The target is the Clan AA aspartic protease (TIGR02281 family) from Roseiarcus fermentans.

Target sequence: MTAGFDPGRAPARPAPTTTPIYLDRDGRTARVDVQLGSITKRMVIDTGATGLSIPAWIAERLLWRREAVEAQSAVMTLANGREELRQGVKLWSVTVGGRTLLDVYATVAPHEAEPLLGFPVLNQAGRFTIDTVAGLLIMG

Starting binder: SLSLLEKVERFKAKVSAIAEELRRQGLDVKEDDAVWIKSDENGNTYLSQYLTIPDIKSIREYREPLRN

Predicted starting complex, target first:
């Protein structure tokens, strides 16, 4: 009698995950927690950001902890139309919505800037849905 | 430029105007409470909301690309 091998089983898709989104009292800003190496930070979900933007104090901490390395600079177009050269770093890992990305490029913003999460980073992590009423990020 | 949530509110207003026009035509229209931001397999991001019209057993999805 034949035992054992089952050639018909396909790999399962990862289960969807659900993560809270935090809304400011004024209803304008939505944030989600992102793990930057070993540091968790509540980041603004920003339609204008093309990637990950972190203030200098976070970048310095990650570099000190060896959870990021220096990377190429990028020319950034600011909201007022001006162009600015920003230092780049490459983070060893970034986790959002239960999905982990490796070797993620980020630009370094001024010390006082809000940390920003652009949609391209979410798209790299996988297909996503945001329920703007329930305040949920759904990956998968 | 508008924040993410300001873009959501503008979209809701557009869909609500569509719903009001359908009601003026005599249809019973229910606006779904949920307003979604979705990505597709090409990385495009869009706003989405559903209208339900029970009299004709119709559920209609309205979409708008999400821009800066």
């Amino acid at each position: 009698m034949t035992a054992g091998f089952d050639p018909g089983r396909a790999p399962a898709r990862p289960a969807p995950t659900t993560t809270p989104i935090y809304l400011d009292r004024d209803g304008r800003t939505a944030r989600v927690d992102v793990q930057l190496g070993s540091i968790t930070k509540r980041m603004v979900i920003d339609t204008g950001a093309t990637g990950l933007s972190i203030p200098a104090w976070i970048a310095e901490r990650l570099l000190w902890r060896r959870e990021a390395v220096e990377a190429q600079s990028a020319v950034m177009t600011l909201a007022n139309g001006r162009e600015e050269l920003r230092q780049g770093v490459k983070l060893w890992s970034v986790t959002v919505g239960g999905r982990t990305l490796l070797d993620v490029y980020a630009t370094v913003a001024p010390h006082e800037a809000e940390p920003l999460l652009g949609f391209p980073v979410l798209n790299q992590a996988g297909r996503f849905t945001i329920d703007t009423v329930a305040g949920l990020l759904i990956m998968g | 430029s508008l924040s993410l949530l300001e873009k959501v509110e503008r979209f809701k207003a557009k869909v609500s105007a569509i719903a009001e026009e359908l009601r003026r035509q005599g249809l019973d229209v229910k606006e779904d409470d949920a307003v979604w931001i979705k990505s597709d397999e090409n990385g495009n991001t869009y706003l989405s909301q559903y209208l339900t019209i029970p009299d004709i057993k119709s559920i209609r999805e309205y979409r708008e690309p999400l821009r800066n």

All structures and binding effects described here are predicted by computation, and none has been measured.

Round 1 mutates the binder from W to Y at position 36, in its first strand, where the tryptophan lies against target T129 and D131. This variant is predicted to outperform the starting binder, and it becomes the parent sequence. The tyrosine touches the same two residues, so the contacts do not explain the gain, though a smaller ring with a hydroxyl may suit these polar neighbours better.

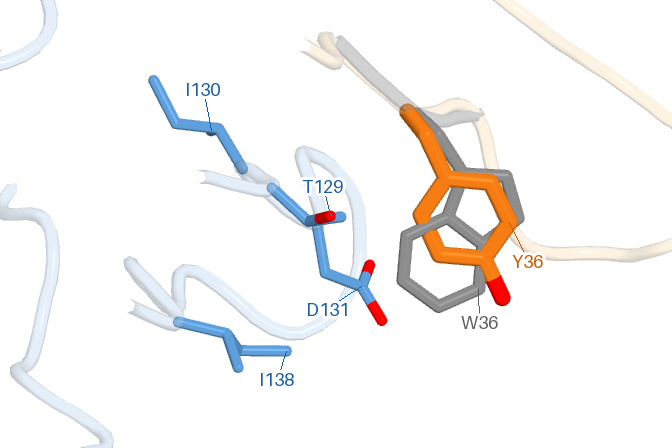
W to Y at position 36, with the old side chain in gray, the new one in orange, and target T129, I130, D131 and I138 in blue. The close-ups each come from a single predicted structure, whose polar contacts are dashed; only those that persist from model to model count as bonds in the text.

Round 2 changes L to T at position 5, in the binder's first helix, where the leucine rests on target L23, G27 and R28. The prediction is a large loss of binding, and the leucine stays. Threonine hydrogen-bonds to the backbone of target G27 and R28 but packs only against R28, and binder L4 comes off target F119. The new polar bonds apparently cannot replace leucine's nonpolar reach.

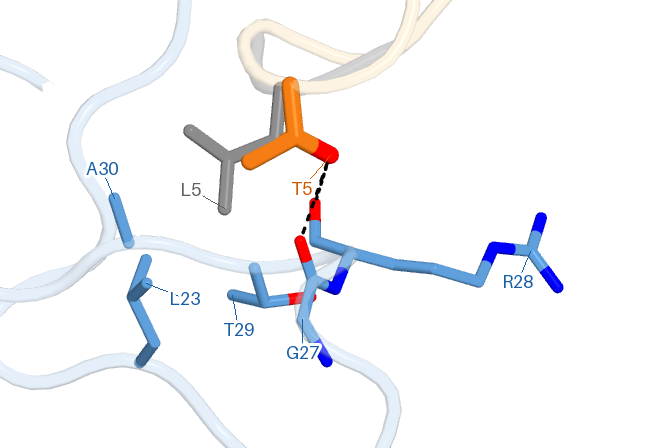
L to T at position 5, beside target L23, G27, R28, T29 and A30.

Round 3 changes E to H at position 41, a binder loop residue that only grazes target R127. The mutation is expected to leave binding about where it was, and it is not kept. Histidine is just as peripheral, although binder L5 picks up target T29. The glutamate's charge probably contributes little at this distance from the arginine.

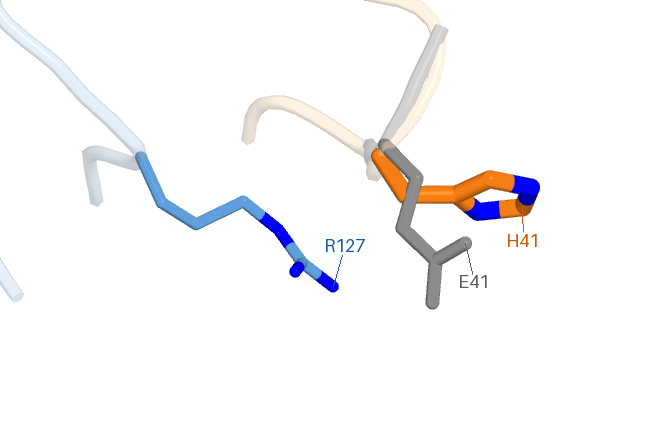
E to H at position 41, near target R127.

Round 4 combines S to W at position 3 with S to N at position 39. Binder S3, in the opening loop, touches target R28 and hydrogen-bonds to its backbone. Binder S39, in the first strand, hydrogen-bonds to target R127 and F128 and lies against F128. Predicted binding is greatly improved, and both mutations enter the parent sequence.

Binder W3 leans on target R28 without the serine's hydrogen bond. Binder N39 gives up the backbone-to-backbone bond with target F128, but it hydrogen-bonds to N123 and the backbone of G126 and F128, keeps the bond to R127, and packs against R127 and F128. Elsewhere, binder L5 gains a backbone pairing with target R28 and contact with T29, while binder L4 leaves target T47. The amide's wider hydrogen-bond network is a plausible source of the gain, but neither mutation can be credited alone.

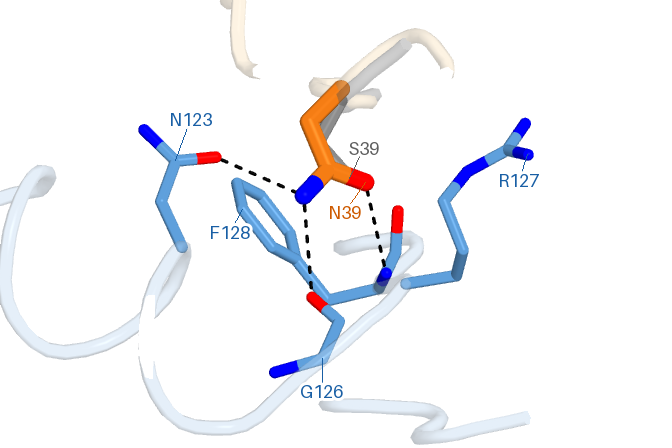
S to N at position 39, among target N123, G126, R127 and F128.

Round 5 changes T to V at position 45, in the binder's second strand, where the threonine contacts target F119. The valine variant is computed to bind better than the parent sequence and takes its place. Valine touches both F119 and F128 of the target, and binder N68 gains a hydrogen bond to the backbone of target G48. Exchanging a hydroxyl for a methyl preserves the branched shape that strands favor and likely makes a better partner for the aromatic rings.

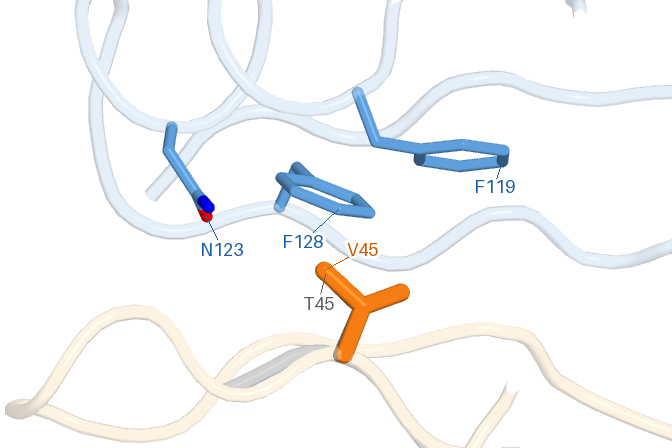
T to V at position 45, with target F119, N123 and F128.

Round 6 pairs D to Y at position 40 with N to T at position 68. Binder D40, in the first strand, brushes target R127, and the C-terminal N68 holds the bond to target G48. The computed result is a large loss of binding, so neither is carried forward. Binder Y40 finds no lasting contact, T68 lies on target F119 instead of bonding to G48, and binder N39 loses its backbone bond to target R127. The tyrosine may disturb the strand beside it, but the two effects are not separated.

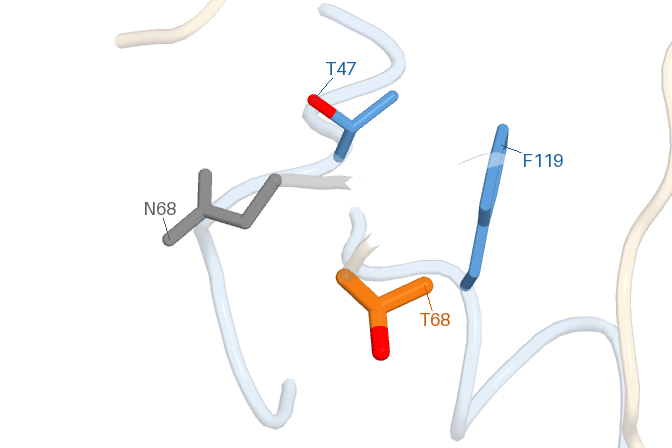
N to T at position 68, with the old binder laid onto the new pose near target T47 and F119.

Round 7 changes G to N at position 43 and N to H at position 68. The backbone of binder G43, in the second strand, hydrogen-bonds to target N123, while binder N68 bonds to target G48. Introducing the pair is predicted to lower binding sharply, and the parent sequence stands. The variant cannot be placed reliably on the target, so its contacts are unknown. Glycine may allow a backbone shape or close approach that asparagine does not, although this round alone cannot assign the blame.

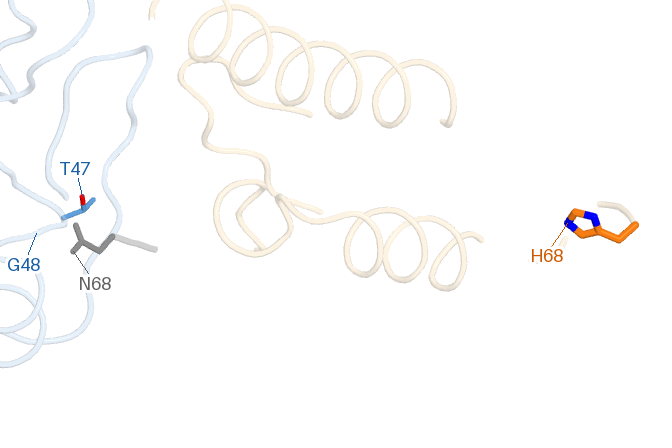
N to H at position 68, with the variant laid onto the earlier design's pose near target T47 and G48.

Round 8 changes only N to S at position 68, replacing the amide that bonds to target G48. Modelled binding is essentially unchanged, and the asparagine is retained. Serine makes only glancing contact with target T47 and G48, which suggests that the terminal hydrogen bond is worth little.

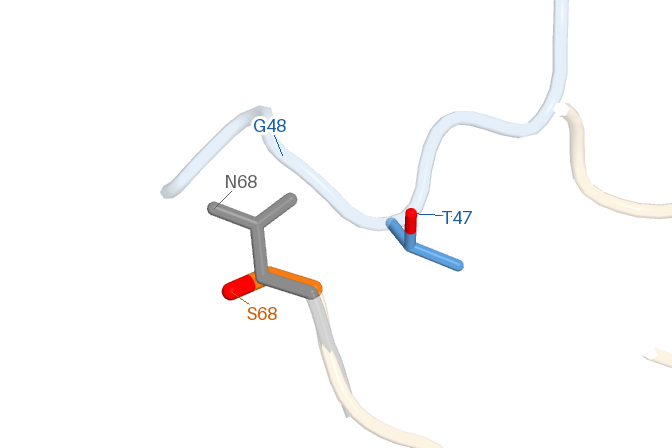
N to S at position 68, beside target T47 and G48.

Round 9 changes L to F at position 4, in the first helix, where the leucine sits against target I45 and F119. This binder is predicted to underperform the parent sequence and is set aside. The ring keeps target F119 and reaches A30 and T47 but loses I45. Binder S1 and L2 gain contacts with target D46 and R28 respectively, while binder W3 leaves R28 and binder L5 loses both target L23 and its backbone pairing with R28. The bulkier side chain seems to shift the start of the helix into a poorer fit.

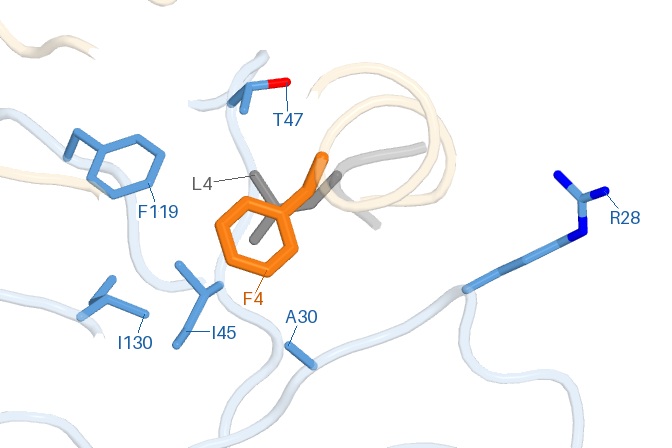
L to F at position 4, among target R28, A30, I45, T47, F119 and I130.

Round 10 changes N to E at position 39, where the asparagine hydrogen-bonds to target N123, G126, R127 and F128. The prediction is a severe loss of binding, and the mutation is dropped. No dependable bound structure emerges. Glutamate is longer and charged, and its side chain cannot donate hydrogen bonds to backbone carbonyls as serine and asparagine can, which may be why it fares so poorly.

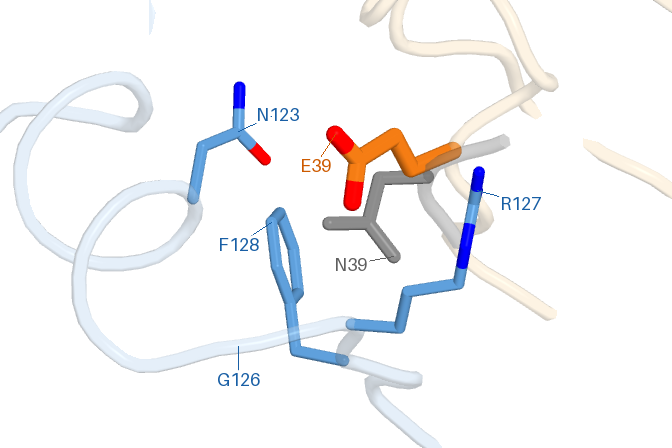
N to E at position 39, with target N123, G126, R127 and F128.

Round 11 tries N to H at position 68 by itself, again replacing the residue bonded to target G48. This is expected to leave binding roughly intact, and the parent sequence is unchanged. Histidine settles against target T47 and G48 without the hydrogen bond. Since both serine and histidine are tolerated here, the loss in round 7 points to G to N at position 43, alone or in combination.

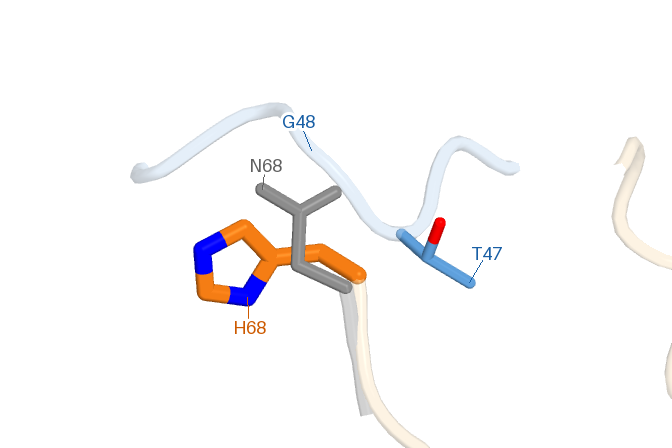
N to H at position 68, next to target T47 and G48.

Round 12 changes I to M at position 37, in the first strand. The isoleucine packs against target F119, I130 and T132 and pairs its backbone with I130. Predicted binding is badly impaired, and the isoleucine stays. Methionine keeps these contacts except for T132. Binder L4 also loses target F119, and binder L5 loses target T29 and its backbone bond with R28. The compact, branched isoleucine probably helps seat strand and helix together in a way that flexible methionine does not.

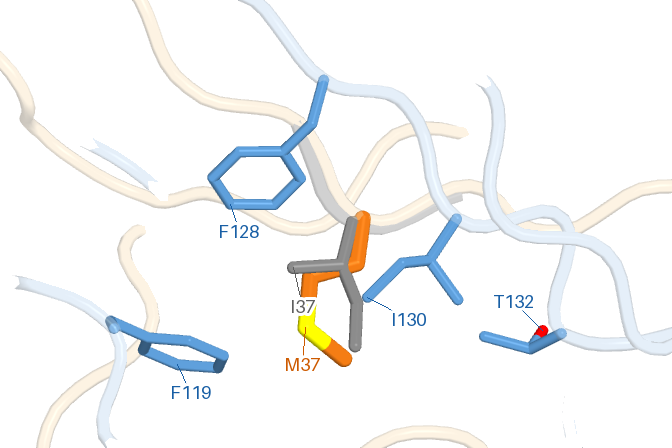
I to M at position 37, among target F119, F128, I130 and T132.

Round 13 changes K to P at position 38, where the lysine extends from the first strand onto target T129. The variant is computed to bind far worse than the parent sequence and is discarded. Its position on the target is too uncertain to give contacts. Proline lacks a backbone NH and restricts the chain's shape, so it likely distorts the strand between binder I37 and N39, both of which bond to the target.

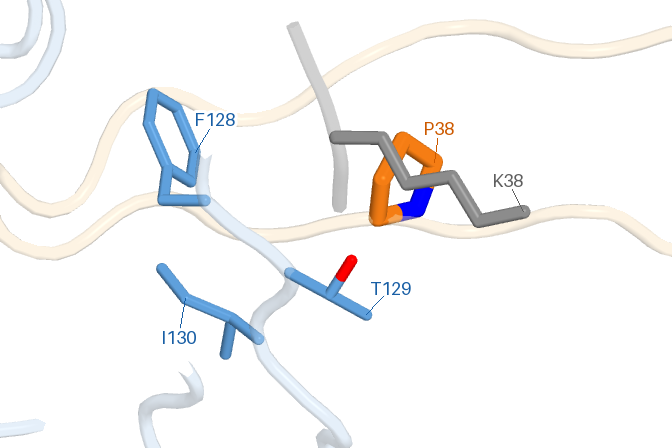
K to P at position 38, with the variant laid onto the earlier design's pose beside target F128, T129 and I130.

Round 14 changes L to N at position 5, where the leucine now touches target L23, G27, R28 and T29 and pairs its backbone with R28. The modelled effect on binding is a loss, and the mutation is not kept. Asparagine retains only the packing against target R28. Binder L2 takes over from W3 on that arginine, and binder L4 loses target I45 and F119. As with threonine, removing the leucine appears to loosen its neighbour too.

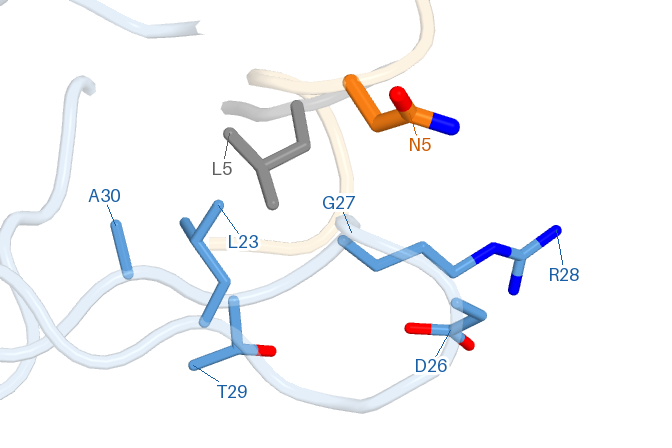
L to N at position 5, with target L23, D26, G27, R28, T29 and A30.

Round 15 combines W to T at position 3 with Y to H at position 36. Binder W3 rests on target R28, and binder Y36 on target T129 and D131. Together the mutations are predicted to lower binding, and neither is adopted. Threonine hydrogen-bonds to the backbone of target R28, as the original serine does, and histidine keeps the tyrosine's partners. Binder L4 gains target T47 and binder L5 gains target A30, but target R28 loses its backbone pairing with L5 and its packing with binder E6. A looser hold on R28 may explain the decline, though either mutation could be responsible.

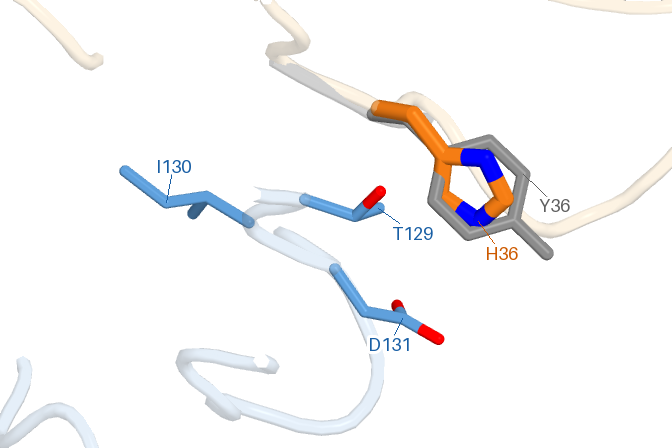
Y to H at position 36, beside target T129, I130 and D131.

Round 16 pairs L to Y at position 5 with V to M at position 35. Binder L5 covers target L23 and G27 through T29, while binder V35, in the loop before the first strand, bonds through its backbone to target T132. Computed binding is impaired, and the parent sequence stands. Methionine preserves the backbone bonds, but tyrosine touches only target R28. Binder L4 loses target I45 and F119, and binder E6 no longer packs against R28. The resemblance to the other mutations at position 5 casts suspicion on the tyrosine without clearing the methionine.

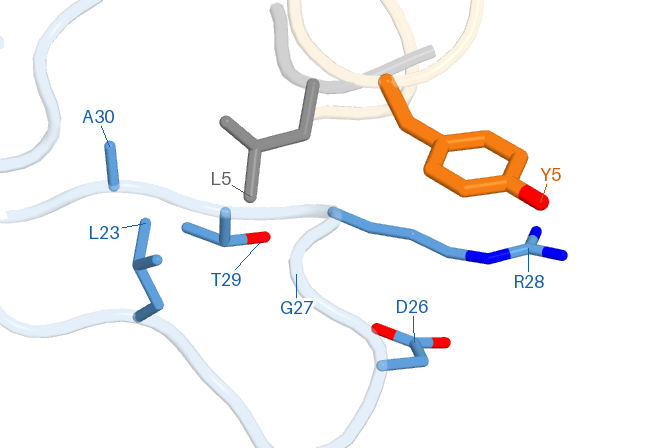
L to Y at position 5, near target L23, D26, G27, R28, T29 and A30.

The best design overall comes from round 5 and carries S to W at position 3, W to Y at position 36, S to N at position 39 and T to V at position 45. It is predicted to bind far better than the starting binder, and its interface is modelled with confidence.

Final binder: SLWLLEKVERFKAKVSAIAEELRRQGLDVKEDDAVYIKNDENGNVYLSQYLTIPDIKSIREYREPLRN

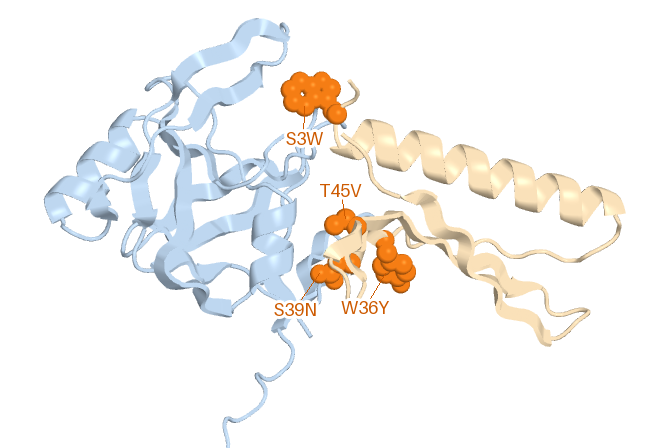
The whole final complex, with the target in pale blue, the binder in pale orange and the side chains that differ from the start as orange spheres.

For this target, the predictions favor a binder that lays a strand along target R127 through T132 and gathers nonpolar side chains around target F119. On the binder's strands, they prefer tyrosine to tryptophan at position 36, isoleucine to methionine at 37, and valine to threonine at 45. Position 39 appears to need a short hydrogen-bond donor, with asparagine reaching target N123 and the nearby backbone. In the binder's helix, leucines at 4 and 5 give the best modelled fit, the first on target I45 and F119 and the second on target L23 and the loop around R28. Tryptophan at binder position 3 belongs to the favored combination, although its own contribution is untested.

The predictions argue against polar or aromatic replacements for binder L5, phenylalanine at 4, proline at 38 and glutamate at 39. Paired mutations also suggest caution about replacing binder G43 or putting a large ring at 40. Binder positions 41 and 68 tolerate the single mutations tried but show no predicted gain from them.